Target, a DUF4258 domain-containing protein from Methanosarcinales (possibly one domain of it): MWKADIEHAIIHGEIIEEYEEDKPYPSCLIYGKDKKGDPIHIVCAFSSTIRVITIYHPDENKWIEYKRRK
Starting binder, a nanobody: EVQLVESGGGLVQPGGSLRLSCAASGVTDSDNVMGWFRQAPGKGREFVATHEIYYGESRTNYADSVKGRFTISRDNAGNSVYLQMNSLRAEDTAVYYCLFADTEIGGEIILHQYWGQGTQVTVSS

The two are predicted to dock like this:
């Protein structure tokens, strides 16, 4: 997963879940696409900066249109 | 620290054109994203267009609502971004904000975002 794909997904992506109880900072799940157009999920923590926690390609068996949990 | 100055907004009739400019200072990484978001009264910020640079290559992205009407570009030095807005419609009325973003990669991956002060675009007959 490359710098440009991370930037693209965070900027153009859609927040599909919010995890307000996460410690030490609240986080959210962003749905976006990589440069090939494939779906990616990014979990980011929000403080004075945006910190990437994890990045993965969502499993279509677990997600409806890669945005809603089955 | 990145600072952004927007210009070019104004009042225009439907079907008219405007060109927005955004100059960035304090840029330290030539691999970055610049672009435009907009916010109409009572609404959240909405993506309009971005110009991404990565290892000397560029990519442009547009919201569906502006494709074919708006064109994003950069100057040769890469420190200014422009938005040519043609065939303007009433729904394009908003404050347009310049975005600059880059990513620090080290022990952690951190995205930094910087926003300009905004420039008003009003499309009205």
């Amino acid at each position: 997963m490359w710098k440009a794909d991370i930037e693209h997904a965070i900027i153009h992506g859609e927040i599909i879940e919010e995890y307000e109880e996460d410690k030490p900072y609240p986080s959210c799940l962003i749905y976006g696409k990589d440069k090939k157009g494939d779906p990616i999920h990014i979990v980011c923590a929000f403080s004075s900066t945006i910190r990437v926690i994890t990045i993965y390609h969502p499993d279509e068996n677990k997600w409806i249109e890669y945005k809603r949990r089955k | 620290e990145v600072q952004l100055v927007e210009s070019g907004g104004g009042l225009v009739q439907p079907g008219g054109s405007l060109r927005l400019s955004c100059a960035a200072s304090g840029v330290t990484d030539s691999d970055n994203v610049m672009g435009w978001f907009r916010q109409a009264p009572g609404k959240g910020r909405e993506f309009v267009a971005t110009h991404e640079i990565y290892y000397g290559e560029s990519r442009t992205n547009y919201a569906d609502s502006v494709k074919g009407r708006f064109t994003i570009s950069r100057d040769n030095a890469g420190n200014s971004v422009y938005l040519q807005m043609n065939s303007l419609r009433a729904e394009d009325t908003a404050v347009y904000y310049c975005l600059f973003a880059d990513t620090e990669i080290g022990g952690e991956i951190i995205l930094h975002q910087y926003w300009g002060q905004g420039t008003q675009v009003t499309v009205s007959s």

Every structure and every verdict below is computed; no binding measurement stands behind any of them. Numbering runs sequentially along each chain, not by an antibody scheme. "The parent sequence" means the best design so far, and each new design is compared with it.

The site is one face of a target helix, roughly K3 to H12, plus the neighbouring strand, I50 to V52. In the starting model, the binder's D29 forms a salt bridge with the target's K3, and its E108 does the same with R51. CDR3 residues I109 and L111 pair backbone to backbone with the target's V52 and I50, while their side chains rest on greasy residues. CDR2 lies along the helix, near K3, A4, H8 and H12.

### Design 1: A101L

A101 sits in CDR3, where its small side chain only grazes the target's I11. Model says A101L strengthens the interface with the target, and the mutation is carried forward. L101 now rests against E7 and I11. The likely reason is size: leucine covers more of this greasy patch than alanine can.

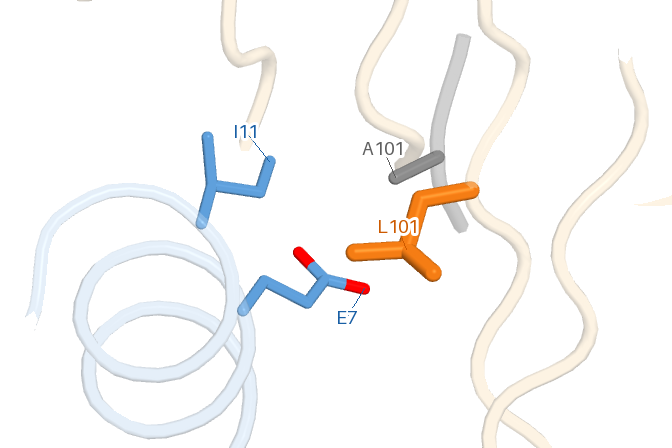
Close-up of A101L with the target's E7 and I11; the old side chain is gray, the new one orange and the target's residues blue. Only one of the repeated predictions is pictured each time, with dashes for its possible hydrogen bonds; a bond that most other predictions lack is treated as absent in the text.

### Design 2: Y54K

Y54, in CDR2, lies against the target's K3 and A4, and its side chain hydrogen-bonds to the backbone of M1. With Y54K, the binder is predicted to hold the target far less firmly, so the parent sequence stands. The model no longer places the binder reliably, leaving no new contacts to read. A plausible cause is charge: a lysine here would sit close to the target's own K3.

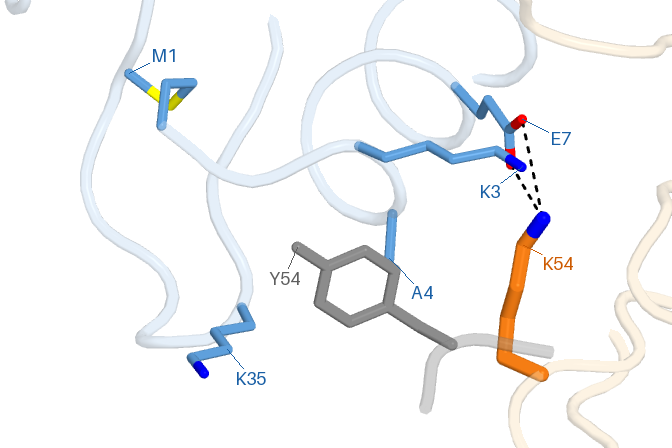
Close-up of Y54K with the target's M1, K3, A4, E7 and K35.

### Design 3: V33F, I110T and L111D

V33, in CDR1, rests on the target's E7 and I11. In CDR3, I110 covers T49, while L111 reaches I6, E7, I10 and I50 and pairs with I50 through its backbone. Under the triple variant, interaction with the target is predicted to be strongly disfavoured, and the parent sequence is kept. The binding pose becomes unreliable. Placing the charged L111D among isoleucines may contribute, but the three mutations cannot be separated.

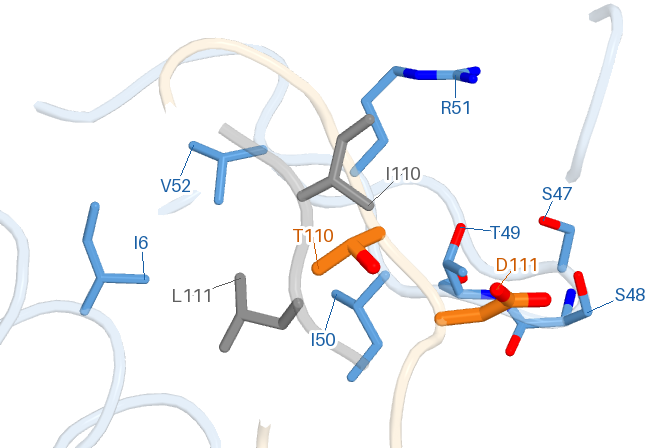
Close-up of L111D and I110T, laid onto the earlier design's pose, with the target's I6, S47, S48, T49, I50, R51 and V52.

### Design 4: Y54E and D102E

Y54 has the contacts described in design 2; D102, in CDR3, has no steady contact with the target. According to the structural model, Y54E with D102E increases binding to the target, and both mutations are carried forward. E54 forms a salt bridge with the target's K35, hydrogen-bonds to the backbone of K3 and A4, and touches W2. E102 merely brushes E7. Opposite charge at position 54 is the likelier benefit, though the pair was not split.

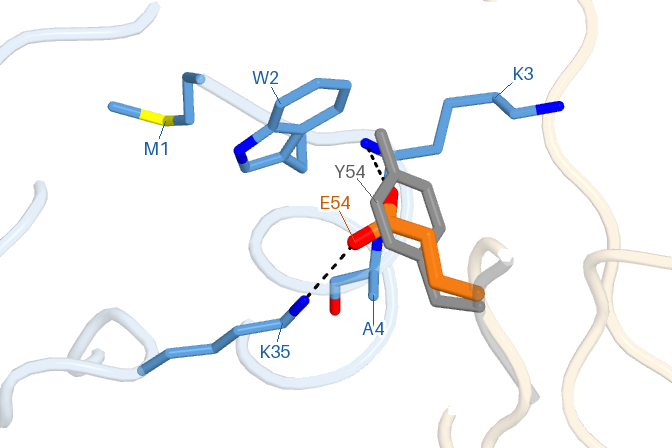
Close-up of Y54E with the target's M1, W2, K3, A4 and K35.

### Design 5: Q113Y

Q113 lies near the end of CDR3 and has no steady contact in the parent sequence. Model says Q113Y strengthens the interface with the target, and it is carried forward. Y113 covers the target's S48, T49 and I50, and its side chain hydrogen-bonds to the backbone of S47. The larger aromatic side chain, which also has a polar hydroxyl, probably makes use of a surface that glutamine leaves open.

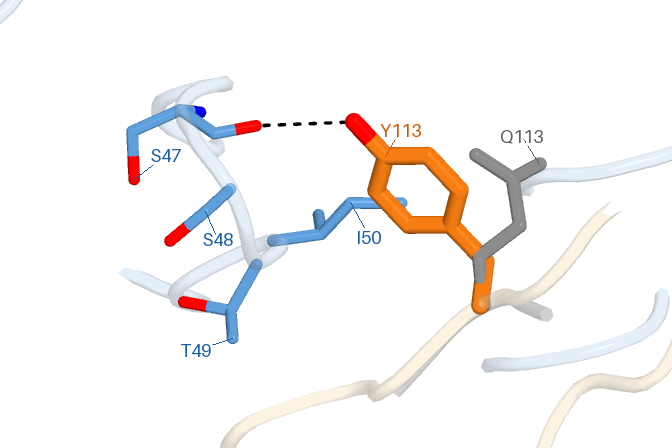
Close-up of Q113Y with the target's S47, S48, T49 and I50.

### Design 6: T50D, R59T and L101R

In CDR2, T50 hydrogen-bonds to the target's H12, and R59 both hydrogen-bonds to H8 and rests on it. In CDR3, L101 lies against E7 and I11. With T50D, R59T and L101R together, the binder is predicted to hold the target far less firmly; the parent sequence stays. No trustworthy pose remains. L101R probably puts a charge where a greasy side chain had covered I11, but the loss cannot be assigned to one mutation.

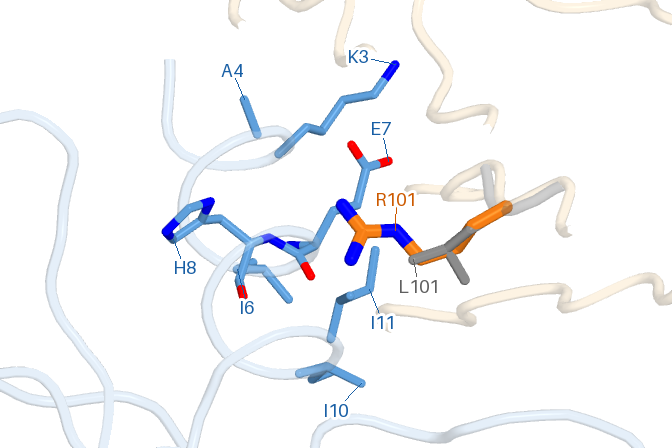
Close-up of L101R, laid onto the earlier design's pose, with the target's K3, A4, I6, E7, H8, I10 and I11.

### Design 7: D31R, T50H and L101W

D31, in CDR1, sits lightly against the target's K3. T50 hydrogen-bonds to H12, and L101 covers E7 and I11. Under this triple variant, interaction with the target is predicted to be strongly disfavoured, so none of it is kept. The model again loses a dependable pose. D31R swaps a negative charge near K3 for a positive one, which may hurt, but the other two mutations could matter as much.

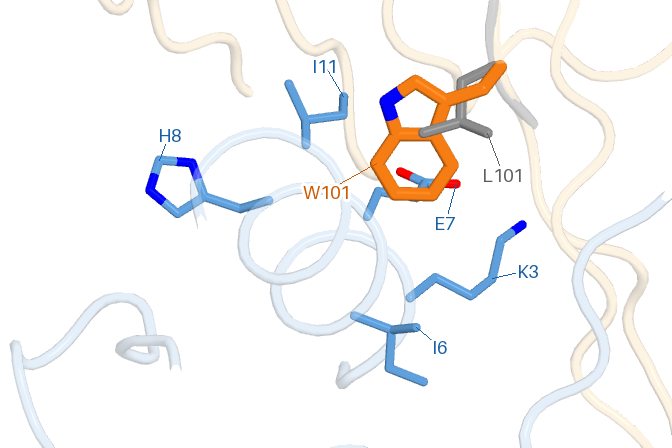
Close-up of L101W, laid onto the earlier design's pose, with the target's K3, I6, E7, H8 and I11.

### Design 8: V33L, I53T and Y55D

V33 rests on the target's E7 and I11. In CDR2, I53 has no steady contact and Y55 only skims M1. According to the structural model, the three mutations together increase binding to the target, and all are carried forward. L33 keeps the contacts with E7 and I11, while T53 and D55 make no steady ones. Elsewhere, the backbone of T103 gains a hydrogen bond to K3. These contacts don't show which mutation helps.

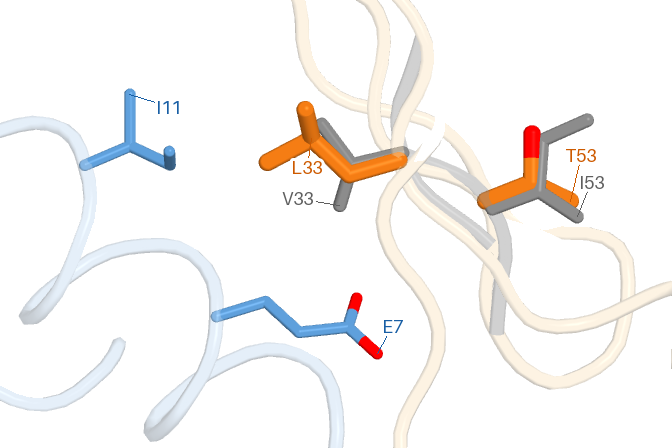
Close-up of V33L and I53T with the target's E7 and I11.

### Design 9: I109D and I110V

I109, in CDR3, lies on the target's I6 and V52 and pairs with V52 through its backbone. Its neighbour I110 covers T49 and R51. Model says I109D with I110V greatly weakens the interface with the target, and the parent sequence is retained. The pose is no longer reliable. The charged I109D is the more drastic change, since it replaces a greasy side chain facing greasy residues, but the pair was tested only together.

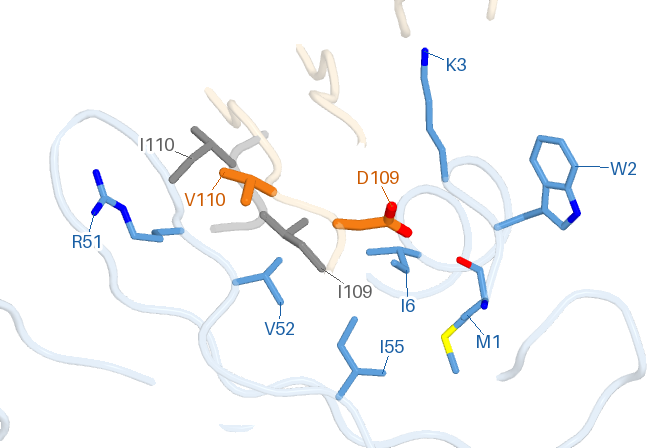
Close-up of I109D and I110V with the target's M1, W2, K3, I6, R51, V52 and I55.

### Design 10: L33I, L101F and L111V

L33 and L101 both rest on the target's E7 and I11; L111 covers I6, E7, I10 and I50 and pairs with I50. With these three mutations, the binder is predicted to hold the target far less firmly, so the parent sequence stays. I33 keeps its contacts and F101 adds I10, but V111 loses I6 and E7, perhaps because valine is smaller. T50 and N61 also lose H12, and E54 loses its bond to A4. No single mutation can be blamed.

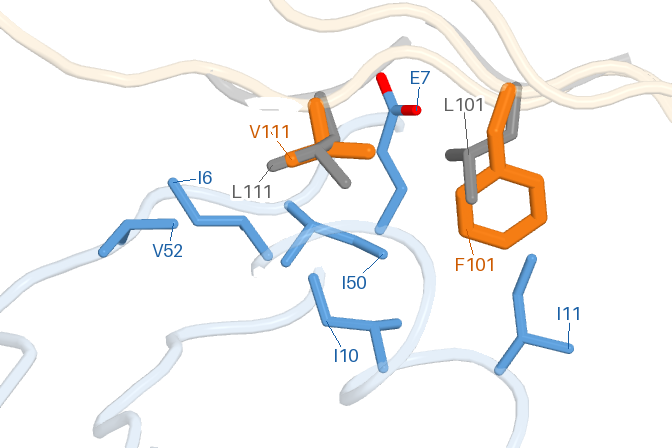
Close-up of L111V and L101F with the target's I6, E7, I10, I11, I50 and V52.

### Design 11: L111N and H112N

L111 has the broad contacts just described, while H112 beside it only grazes the target's T49. Under the L111N and H112N variant, interaction with the target is predicted to be strongly disfavoured; neither mutation is kept. The pose is lost. A polar asparagine is probably a poor replacement for leucine among I6, I10 and I50, though H112N may also play a part.

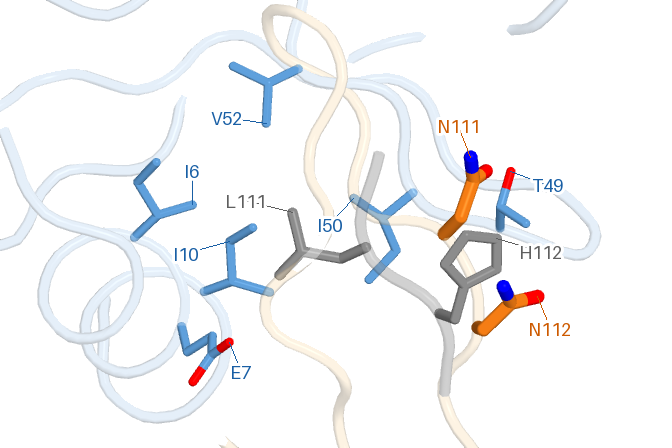
Close-up of L111N and H112N, laid onto the earlier design's pose, with the target's I6, E7, I10, T49, I50 and V52.

### Design 12: Y113D

Y113 covers the target's S48, T49 and I50 and hydrogen-bonds to the backbone of S47. According to the structural model, Y113D decreases binding to the target, and the parent sequence is kept. D113 makes no steady contact. The short, charged side chain probably cannot replace the tyrosine's broad aromatic surface.

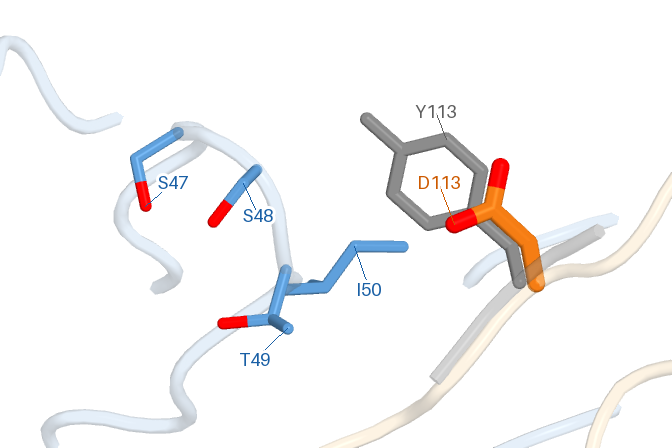
Close-up of Y113D with the target's S47, S48, T49 and I50.

### Design 13: L101F

This mutation stands alone here. L101 lies on the target's E7 and I11. Model says L101F weakens the interface with the target, so leucine stays. F101 actually touches more, adding I10 and I50, but L33 loses I11 and L111 loses I50. The bulkier ring may be crowding its neighbours.

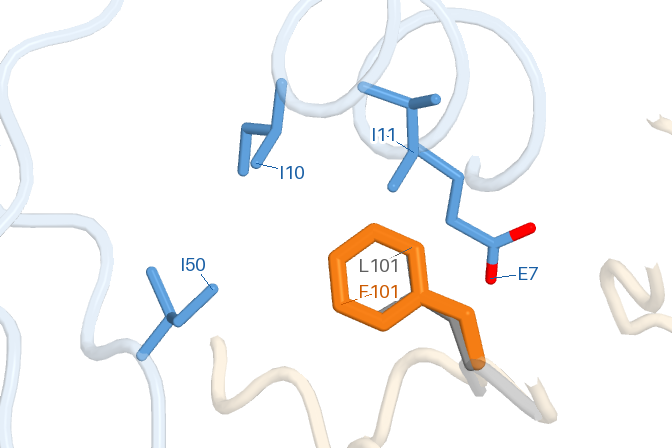
Close-up of L101F with the target's E7, I10, I11 and I50.

### Design 14: E52H and I105D

E52, in CDR2, hydrogen-bonds to the target's H8 and rests on it; I105, in CDR3, lies against K3. With E52H and I105D, the binder is predicted to hold the target less firmly, and neither is carried forward. H52 reaches A4, E7 and H8 and hydrogen-bonds to E7, but D105 has no steady contact. E54 loses its bonds to the backbone of K3 and A4, and T103 loses its backbone bond to K3. Those losses may outweigh the gains, but the two mutations remain entangled.

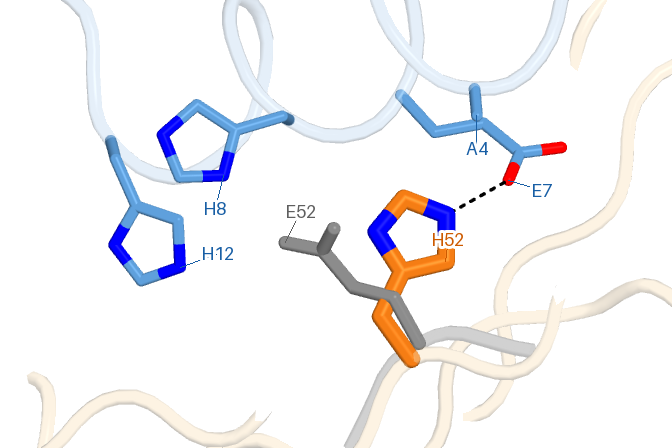
Close-up of E52H with the target's A4, E7, H8 and H12.

### Design 15: E54R, L99E and I110L

E54 forms the salt bridge with the target's K35, bonds to the backbone of K3 and A4, and touches W2. In CDR3, L99 skims I11 and I110 covers T49 and R51. Under this triple variant, interaction with the target is predicted to be strongly disfavoured, and the parent sequence stands. The pose is unreliable. E54R would set a positive charge near K3 and K35, a likely but unisolated problem.

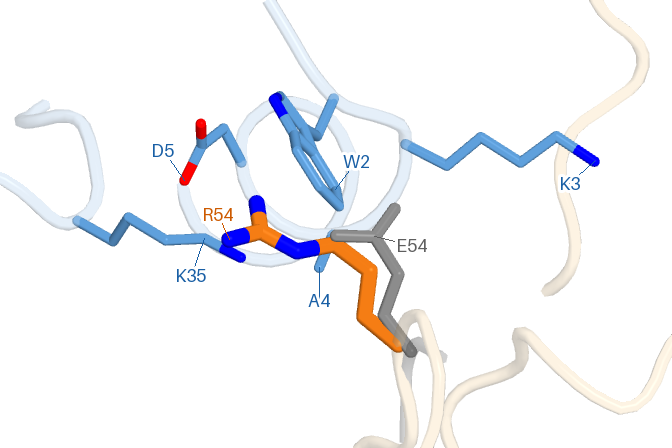
Close-up of E54R, laid onto the earlier design's pose, with the target's W2, K3, A4, D5 and K35.

### Design 16: T103Y

T103, in CDR3, hydrogen-bonds through its backbone to the target's K3 and E7, bonds to E7 through its side chain as well, and rests on K3. According to the structural model, T103Y greatly decreases binding to the target, so threonine stays. Y103 touches K3, I6 and E7 and hydrogen-bonds to the backbone of K3, but the earlier bonds are gone and I105 leaves K3. Tyrosine's bulk probably disturbs the loop's close fit.

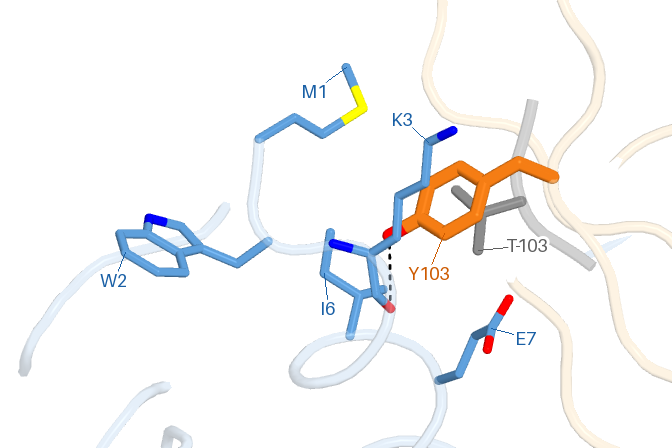
Close-up of T103Y with the target's M1, W2, K3, I6 and E7.

### Design 17: L101N

L101 again starts on the target's E7 and I11. Model says L101N greatly weakens the interface with the target, and the mutation is dropped. N101 only brushes E7. L33 loses I11, and E54 loses its bonds to the backbone of K3 and A4, despite new contacts from D31, T103 and H112. Asparagine is probably too polar to cover I11 well.

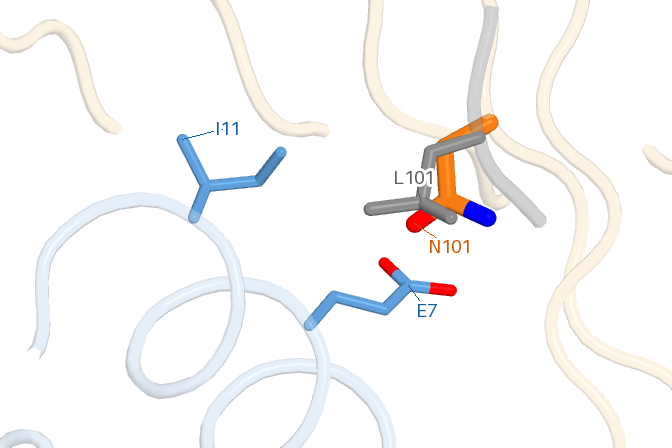
Close-up of L101N with the target's E7 and I11.

### What this target wants from a binder

The best design is the one reached at design 8, carrying V33L, I53T, Y54E, Y55D, A101L, D102E and Q113Y. It is predicted to bind far more strongly than the starting sequence.

Final binder: EVQLVESGGGLVQPGGSLRLSCAASGVTDSDNLMGWFRQAPGKGREFVATHETEDGESRTNYADSVKGRFTISRDNAGNSVYLQMNSLRAEDTAVYYCLFLETEIGGEIILHYYWGQGTQVTVSS

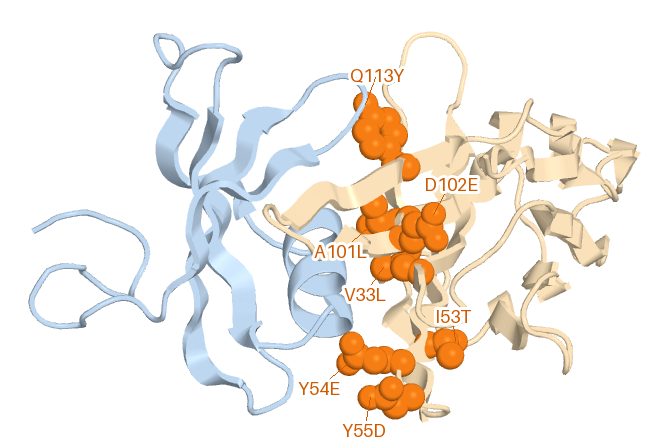
The whole final complex, target pale blue and binder pale orange, with side chains that differ from the start as orange spheres.

The predictions favor a greasy, medium-sized side chain at position 101, against the target's E7 and I11. Leucine does better than alanine, phenylalanine or asparagine, each compared singly. Position 113 favors tyrosine over glutamine or aspartate, again in single changes, to cover S48 to I50.

Near K3 and K35, position 54 appears to want a negative charge. Lysine fails there alone; glutamate's gain and arginine's failure both come from combined changes. D29 and E108 make salt bridges with K3 and R51 and were never varied, so keeping them is prudent rather than proven.

Threonine at 103 is worth keeping, since tyrosine costs much of the predicted binding. I109 and L111 pair with the target's strand and cover its greasy residues. Every replacement tried at either fares badly, but always in company, so the advice to keep them greasy is strong in chemistry and weaker in proof. The same doubt covers I110, T50, E52, R59 and I105. At position 33, leucine belongs to a successful group, while phenylalanine and isoleucine appear only in failed ones.

What to avoid, on these predictions, is positive charge beside K3 and K35, polar or charged side chains facing I11 and the strand, and extra bulk in CDR3 where the fit is already close. More contacts do not guarantee a better design: L101F gains some and is still predicted to bind less well.